# A nanobody against an acidic face of a HEPN domain

A leucine sits between two glutamates on one helix of our target, a hydrophobic spot on a largely acidic surface. The target is a HEPN domain-containing protein from Sulfobacillus thermosulfidooxidans, and the binder is a nanobody. All structures and binding effects here, however plausible, are computed rather than measured.

Target sequence: MRERFSMNDPVKMWRAYAQEDLDVARHAVSVGWLNSACFHAQQCGEKWLKALLTYYGQPVPRSHDLDYLADLVEPFAKNVGDIREATLVLTEYAVSSRYPSPLEIDVDEAAQAVSYAQQIQEWAEVHLARSAD

Starting nanobody: QVQLQESGGGLVQAGGSLRLSCAASGSISSIKIMGWYRQAPGKEREFVAGITSRGSAIYADSVKGRFTISRDNDTVYLQMNSLKPEDTAVYYCAAAFNYFIRRESRVDYWGQGTQVTVSS

Modelled complex:
């Protein structure tokens, strides 16, 4: 029974990749790979916002700025304010080259990044679940 | 160099309101977020609110629903309503070249501070 999704549904693909990033981020925290955890948390959030843009039939820009992506989703979604802090903070982790800072990411910062990614995921799933019904 | 000039602090009775202002000047093009921290006597400086150049706002849980941050060009405002004695603190304007607004060590520039005193 596959009448709800096509075999090549781009929204389904974005969701799957976003979930993989969240799973990687959680594992990275558990093994102390804190920079990687934050990077994958950012990727999870990015892919969820791109999933929503795809779902709403909107262009998907090449951007890693989650606050900007959230602005693009806002006309079509409810309660974007619930994820604003998450989108701002996670955007800092998008660049593969590290910012020149003497401060290292500690375990609390990485755990918070994962929590923000989960917040974005839960928020986005509410918006996609209505169509699956 | 960035200079931050606060104004609007003072004494107010509990339940009252105050509006703080912070004007930024200098090399401000790289600022991603401006906001407010506060420090009560004998306590650590804590985040209050922040706002981006696009108007996205973040609040500490303790002030949500009571405080509103806004901006007009290079000036940021903090409207503080329903003030409580525990809001008594020196309020510092903060500016950062990053979005790690809740981490004091990631703030790049500070104002001199303005005293807010809320009497019971």
């Amino acid at each position: 029974m596959r009448e709800r999704f096509s075999m090549n549904d781009p929204v389904k693909m974005w969701r799957a990749y976003a979930q993989e990033d969240l799973d990687v981020a959680r594992h990275a925290v558990s093994v102390g790979w804190l920079n990687s955890a934050c990077f994958h948390a950012q990727q999870c959030g990015e892919k969820w916002l791109k999933a929503l843009l795809t779902y709403y039939g909107q262009p998907v820009p090449r951007s890693h700025d989650l606050d900007y992506l959230a602005d693009l989703v806002e006309p079509f979604a409810k309660n974007v304010g619930d994820i604003r802090e998450a989108t701002l903070v996670l955007t800092e982790y998008a660049v593969s080259s590290r910012y020149p800072s003497p401060l290292e990411i500690d375990v609390d910062e990485a755990a918070q990044a994962v929590s923000y990614a989960q917040q974005i995921q839960e928020w986005a799933e509410v918006h996609l679940a209505r169509s699956a019904d | 160099q960035v200079q931050l000039q606060e104004s609007g602090g003072g004494l107010v009775q509990a339940g009252g309101s105050l509006r703080l202002s912070c004007a930024a000047s200098g090399s401000i093009s790289s600022i991603k977020i401006m906001g407010w921290y506060r420090q009560a006597p004998g306590k650590e400086r804590e985040f209050v609110a922040g706002i981006t150049s696009r108007g996205s706002a973040i609040y500490a849980d303790s002030v949500k629903g009571r405080f509103t941050i806004s901006r007009d060009n290079d000036t940021v405002y903090l409207q503080m309503n329903s003030l409580k004695p525990e809001d008594t603190a020196v309020y510092y304007c903060a500016a950062a070249f990053n979005y790690f607004i809740r981490r004091e060590s990631r703030v790049d520039y500070w104002g001199q501070g303005t005293q807010v005193t809320v009497s019971s």

Numbering runs sequentially along each chain, without an antibody scheme, and residues are the binder's unless marked as the target's.

That leucine, target L88, meets T52 and I58 of CDR2 and Y99 of CDR3. Around it, K32 forms a salt bridge with target E92, R54 with target D67 and D71, and R102 with target E85. Each candidate is made from, and compared with, the best so far: the working design.

## The central helix and its acidic rim

Against the target, I58H/R103T makes for a far worse predicted binder. I58 rests against target E85 and L88, and R103 in CDR3 against target E109, but the candidate has no reliable pose. Histidine is more polar than isoleucine, and threonine lacks arginine's reach and charge; either could be responsible.

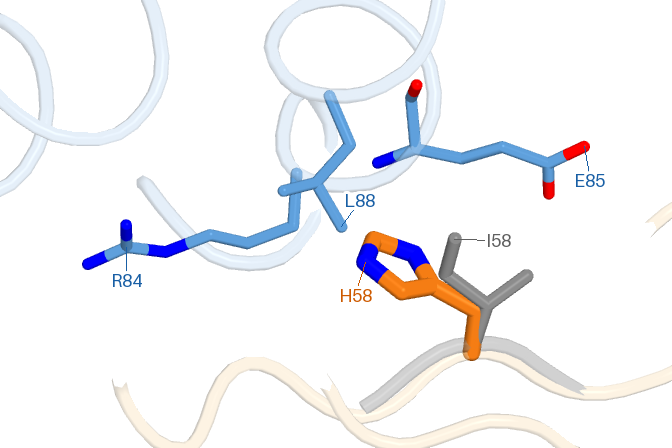
I58H laid onto the earlier pose, with the old side chain gray, the new one orange and target R84, E85 and L88 blue. Throughout, dashed lines are the polar contacts of just the one model drawn; the description keeps to bonds found in a majority of the models.

With R103K, the binder is predicted to bind more tightly. Where arginine only lies against target E109, lysine keeps that contact and forms salt bridges with target D106 and E109. Its compact charged tip may fit these acids better. R106 also gains a hydrogen bond to the backbone of target E104. R103K enters the working design.

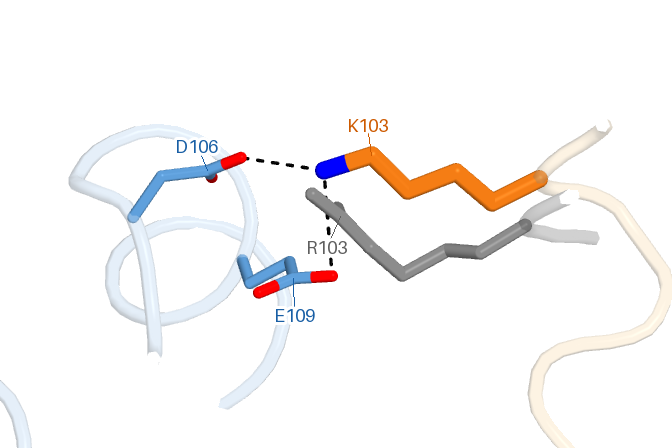
R103K with target D106 and E109.

Next is Y99F/F100S in CDR3: predicted binding deteriorates. F99 still touches target L88 and reaches target T91, but lacks the backbone hydrogen bond to target E92. F100 covers target V89, E92 and Y93, whereas the small serine only grazes the valine. K32 loses its salt bridge too. A looser hold on target E92 is a likely cause, though the two substitutions cannot be separated.

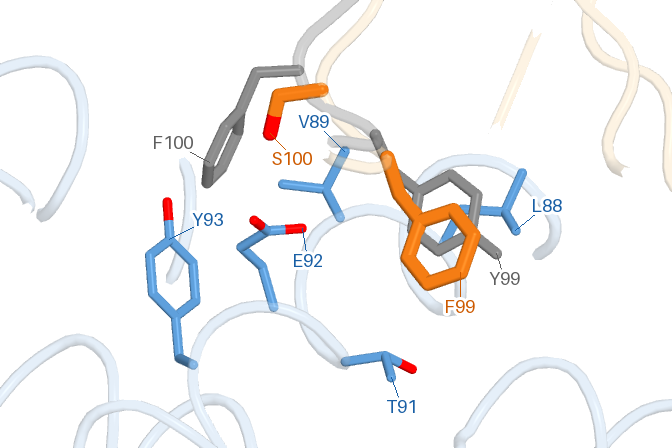
Y99F/F100S with target L88, V89, T91, E92 and Y93.

E104L in CDR3 makes for an essentially unchanged binder in the predictions. Neither side chain touches the target steadily, which may be why removing the charge matters so little. New contacts elsewhere, I58 with target R84 and I101 with target E85, bring no clear benefit, and the substitution is not kept.

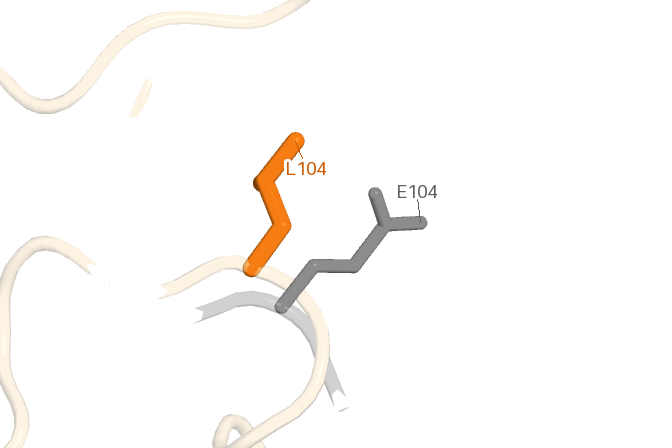
The binder's E104L, with no target residue close enough to draw.

## Where CDR2 and CDR3 meet the helices

With S56L/I58F/N98F/F100W, the binder is expected to bind far less tightly. In CDR2, L56 gives up serine's hydrogen bond to target D67, while F58 adds target R84 to isoleucine's contacts. F98 presses on target E92, which asparagine only brushes, and W100 leaves target Y93 for target E109, Q112 and Y116.

The pose shifts: T52 parts from target L88, K103 parts from target E109, and R54 nears the like-charged target R84. Four larger side chains together may be more than the original fit allows.

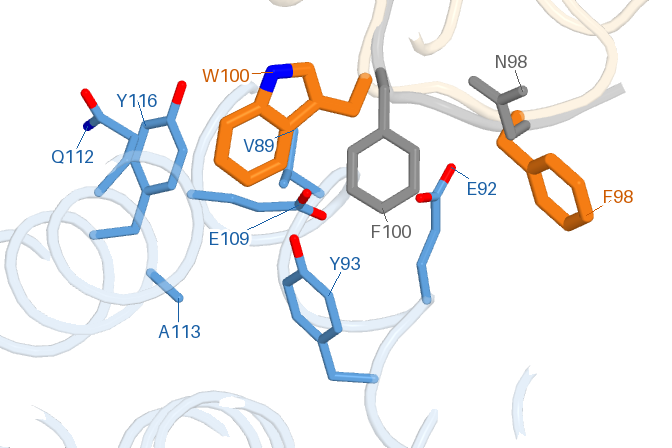
F100W and N98F with target residues including V89, E92, Y93, E109, Q112 and Y116.

For F100I/E104L, predicted binding improves over the working design. Isoleucine keeps only target E92 of phenylalanine's three partners, and L104 still makes no steady contact. Meanwhile N98 settles against target E92, and R106 against target L103. Since E104L alone changes little, F100I probably drives the gain, perhaps by letting its neighbours fit more closely. Both substitutions are carried forward.

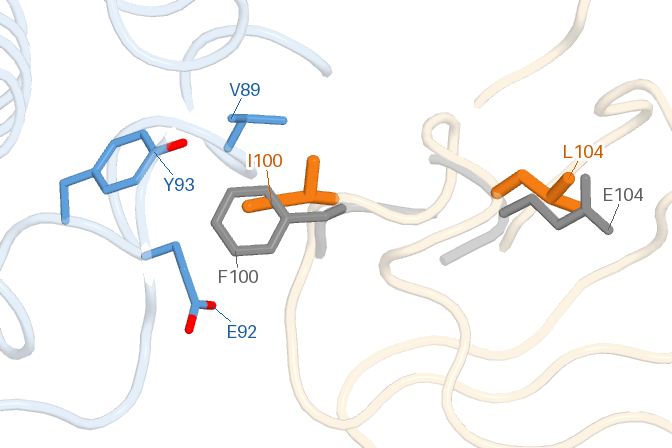
F100I/E104L with target V89, E92 and Y93.

Against the target, R54V/N98D/Y99P/R102F makes for a much poorer predicted binder. No dependable pose emerges, so we can reason only from what is removed. Both arginines lose the charge that pairs them with target D67, D71 and E85. Aspartate puts an acid where N98 meets target E92, and proline constrains the backbone where Y99 hydrogen-bonds to that glutamate. Any of these could contribute.

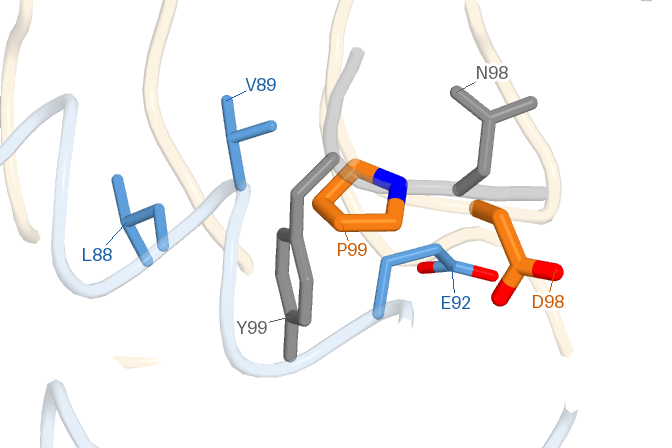
Y99P and N98D laid onto the earlier pose, with target L88, V89 and E92.

With R54N/I100N, the modelled binder holds the target less tightly. Short, neutral N54 has no steady contact to replace the salt bridges to target D67 and D71. N100 trades packing against target E92 for contact with target V89 and a hydrogen bond to target Q112, while K103 loses its bridge to target E109. The new contacts apparently do not repay these losses.

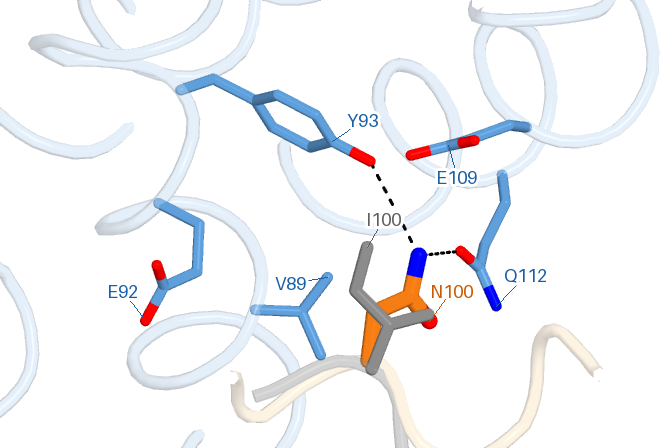
I100N with target V89, E92, Y93, E109 and Q112.

Now I58Q/Y99W/I100T/R102Y: predicted binding deteriorates sharply. The original residues line the helix along target E85, L88 and E92, and their replacements cannot be placed with confidence. Two hydrophobic side chains turn polar, a ring grows and a positive charge disappears, so no single cause can be picked out.

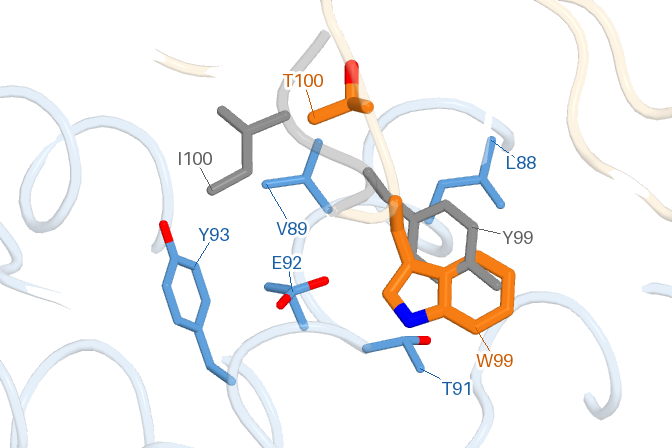
Y99W and I100T laid onto the earlier pose, with target L88, V89, T91, E92 and Y93.

## Around target R84 and E85

S56W makes for a better predicted binder. Serine's hydrogen bond to target D67 gives way to a broad ring lying against target R84 and L88, and Y99 gains contact with target V89. The added packing seems to outweigh several costs: R54 approaches the positive target R84, T52 leaves target L88, K103 loses its bridge to target E109, and R106 its hydrogen bond to target E104. W56 joins the working design.

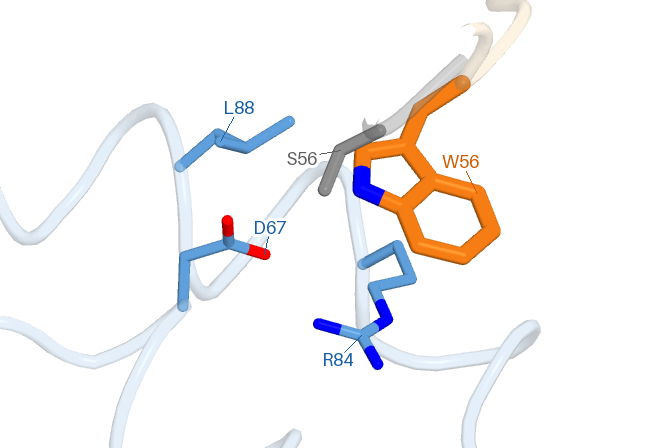
S56W with target D67, R84 and L88.

With R102N, the binder is predicted to bind far more weakly. In CDR3, R102 both lies along target E85 and forms a salt bridge with it; with asparagine, no credible pose is found. This single substitution isolates the position and suggests that arginine's length and charge help anchor the loop.

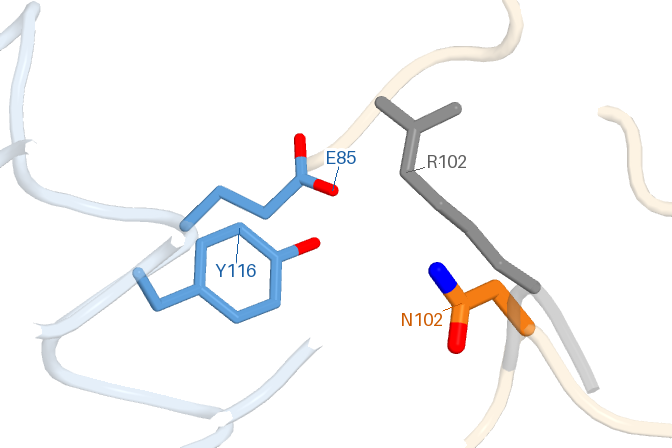
R102N with target E85 and Y116.

## Along the helix from target Y93 to E85

For I33L/W56S/A96L/I100L, computed binding improves. Position 33 in CDR1 and position 96 in CDR3 make no steady target contact before or after. S56 gives up tryptophan's packing and recovers the hydrogen bond to target D67. L100 keeps isoleucine's current partners, target E92 and Y93, and also reaches target L103.

Elsewhere, T52 returns to target L88, I58 touches target R84, and R54 leaves that arginine and rests on target Y68, although Y99 loses target V89. Leucine's shape may suit the patch at position 100, but the gain belongs to the set, and all four substitutions are kept.

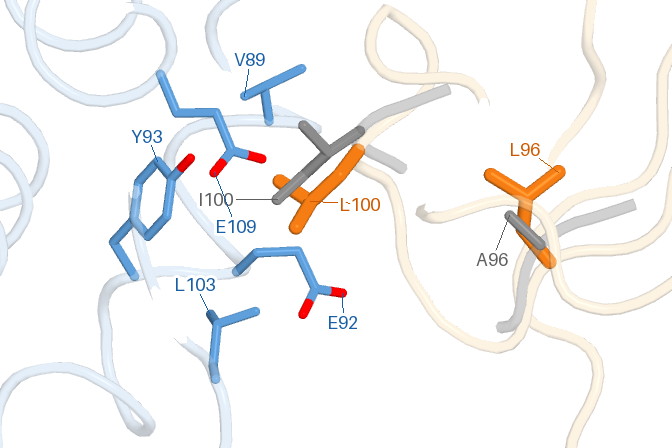
I100L and A96L with target V89, E92, Y93, L103 and E109.

Against the target, L100P makes for a far worse predicted binder. Leucine's contacts with target E92, Y93 and L103 are replaced by glancing touches on target V89 and E109. Y99 regains target V89 and K103 its bridge to target E109, without making up the difference. Proline probably lacks the reach and may also distort the loop.

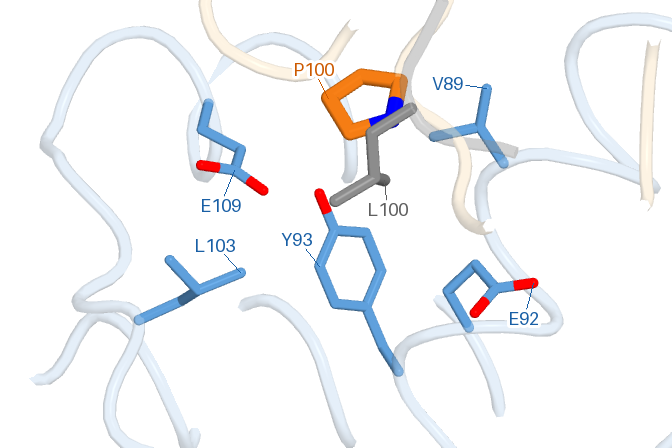
L100P with target V89, E92, Y93, L103 and E109.

With I58K, the binder is expected to bind much less tightly. Isoleucine nestles among target R84, E85 and L88, while the lysine candidate has no trustworthy pose. Despite the nearby glutamate, this spot seems to call for a compact hydrophobic group. A charge here could be costly to bury and repelled by target R84.

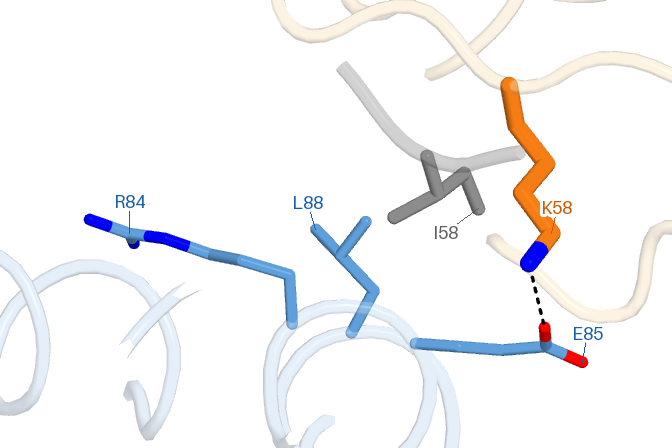
I58K with target R84, E85 and L88.

Consider R102Y: predicted binding deteriorates versus the working design. Tyrosine still lies against target E85, but offers a hydrogen bond in place of the salt bridge. The loss is milder than with asparagine in an earlier design, which suggests that reach preserves part of the interaction and charge supplies more.

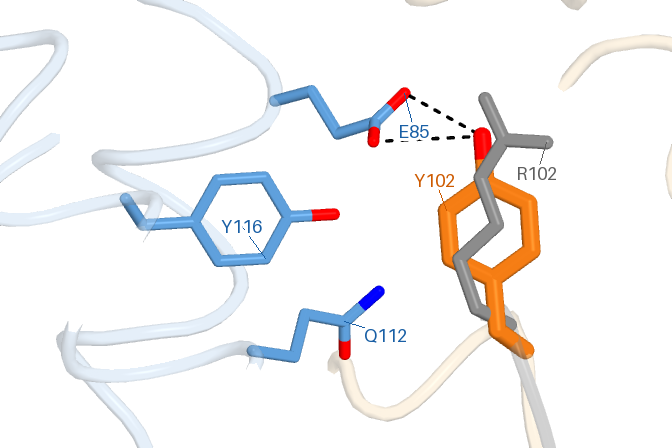
R102Y with target E85, Q112 and Y116.

## The interface as a whole

The best design comes from the I33L/W56S/A96L/I100L candidate. Relative to the start it carries I33L/A96L/F100L/R103K/E104L, and it is predicted to bind far better, with a confidently modelled interface.

Final nanobody: QVQLQESGGGLVQAGGSLRLSCAASGSISSIKLMGWYRQAPGKEREFVAGITSRGSAIYADSVKGRFTISRDNDTVYLQMNSLKPEDTAVYYCAALFNYLIRKLSRVDYWGQGTQVTVSS

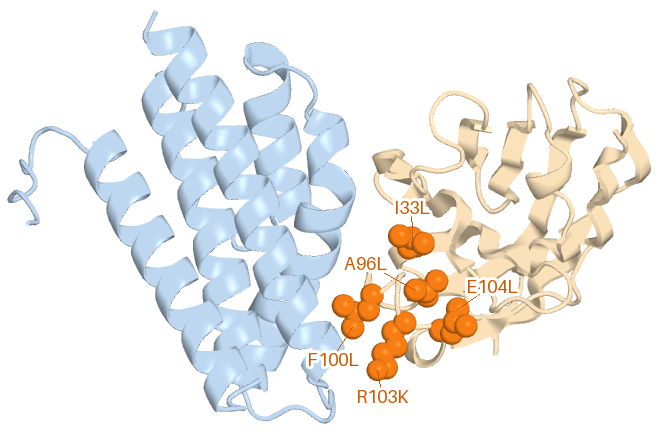
The final complex, with the target pale blue, the binder pale orange and side chains that differ from the start as orange spheres.

The predictions favor a hydrophobic centre along the target helix: isoleucine at 58 against target L88, tyrosine at 99 spanning target L88 and E92, and a medium aliphatic side chain at 100 beside target E92 and Y93. Position 56 accepts either a hydrogen-bonding serine or a packing tryptophan.

Around this centre they favor long, positive side chains facing the acids: K32 to target E92, R54 to target D67 and D71, K103 and R106 to target D106 and E109, and especially R102 to target E85. They argue against a charge at 58, proline at 100 and neutral replacements at 102. Less certainly, because the evidence comes from combined substitutions, they also disfavor small polar residues at 100 and enlarging several interface side chains at once.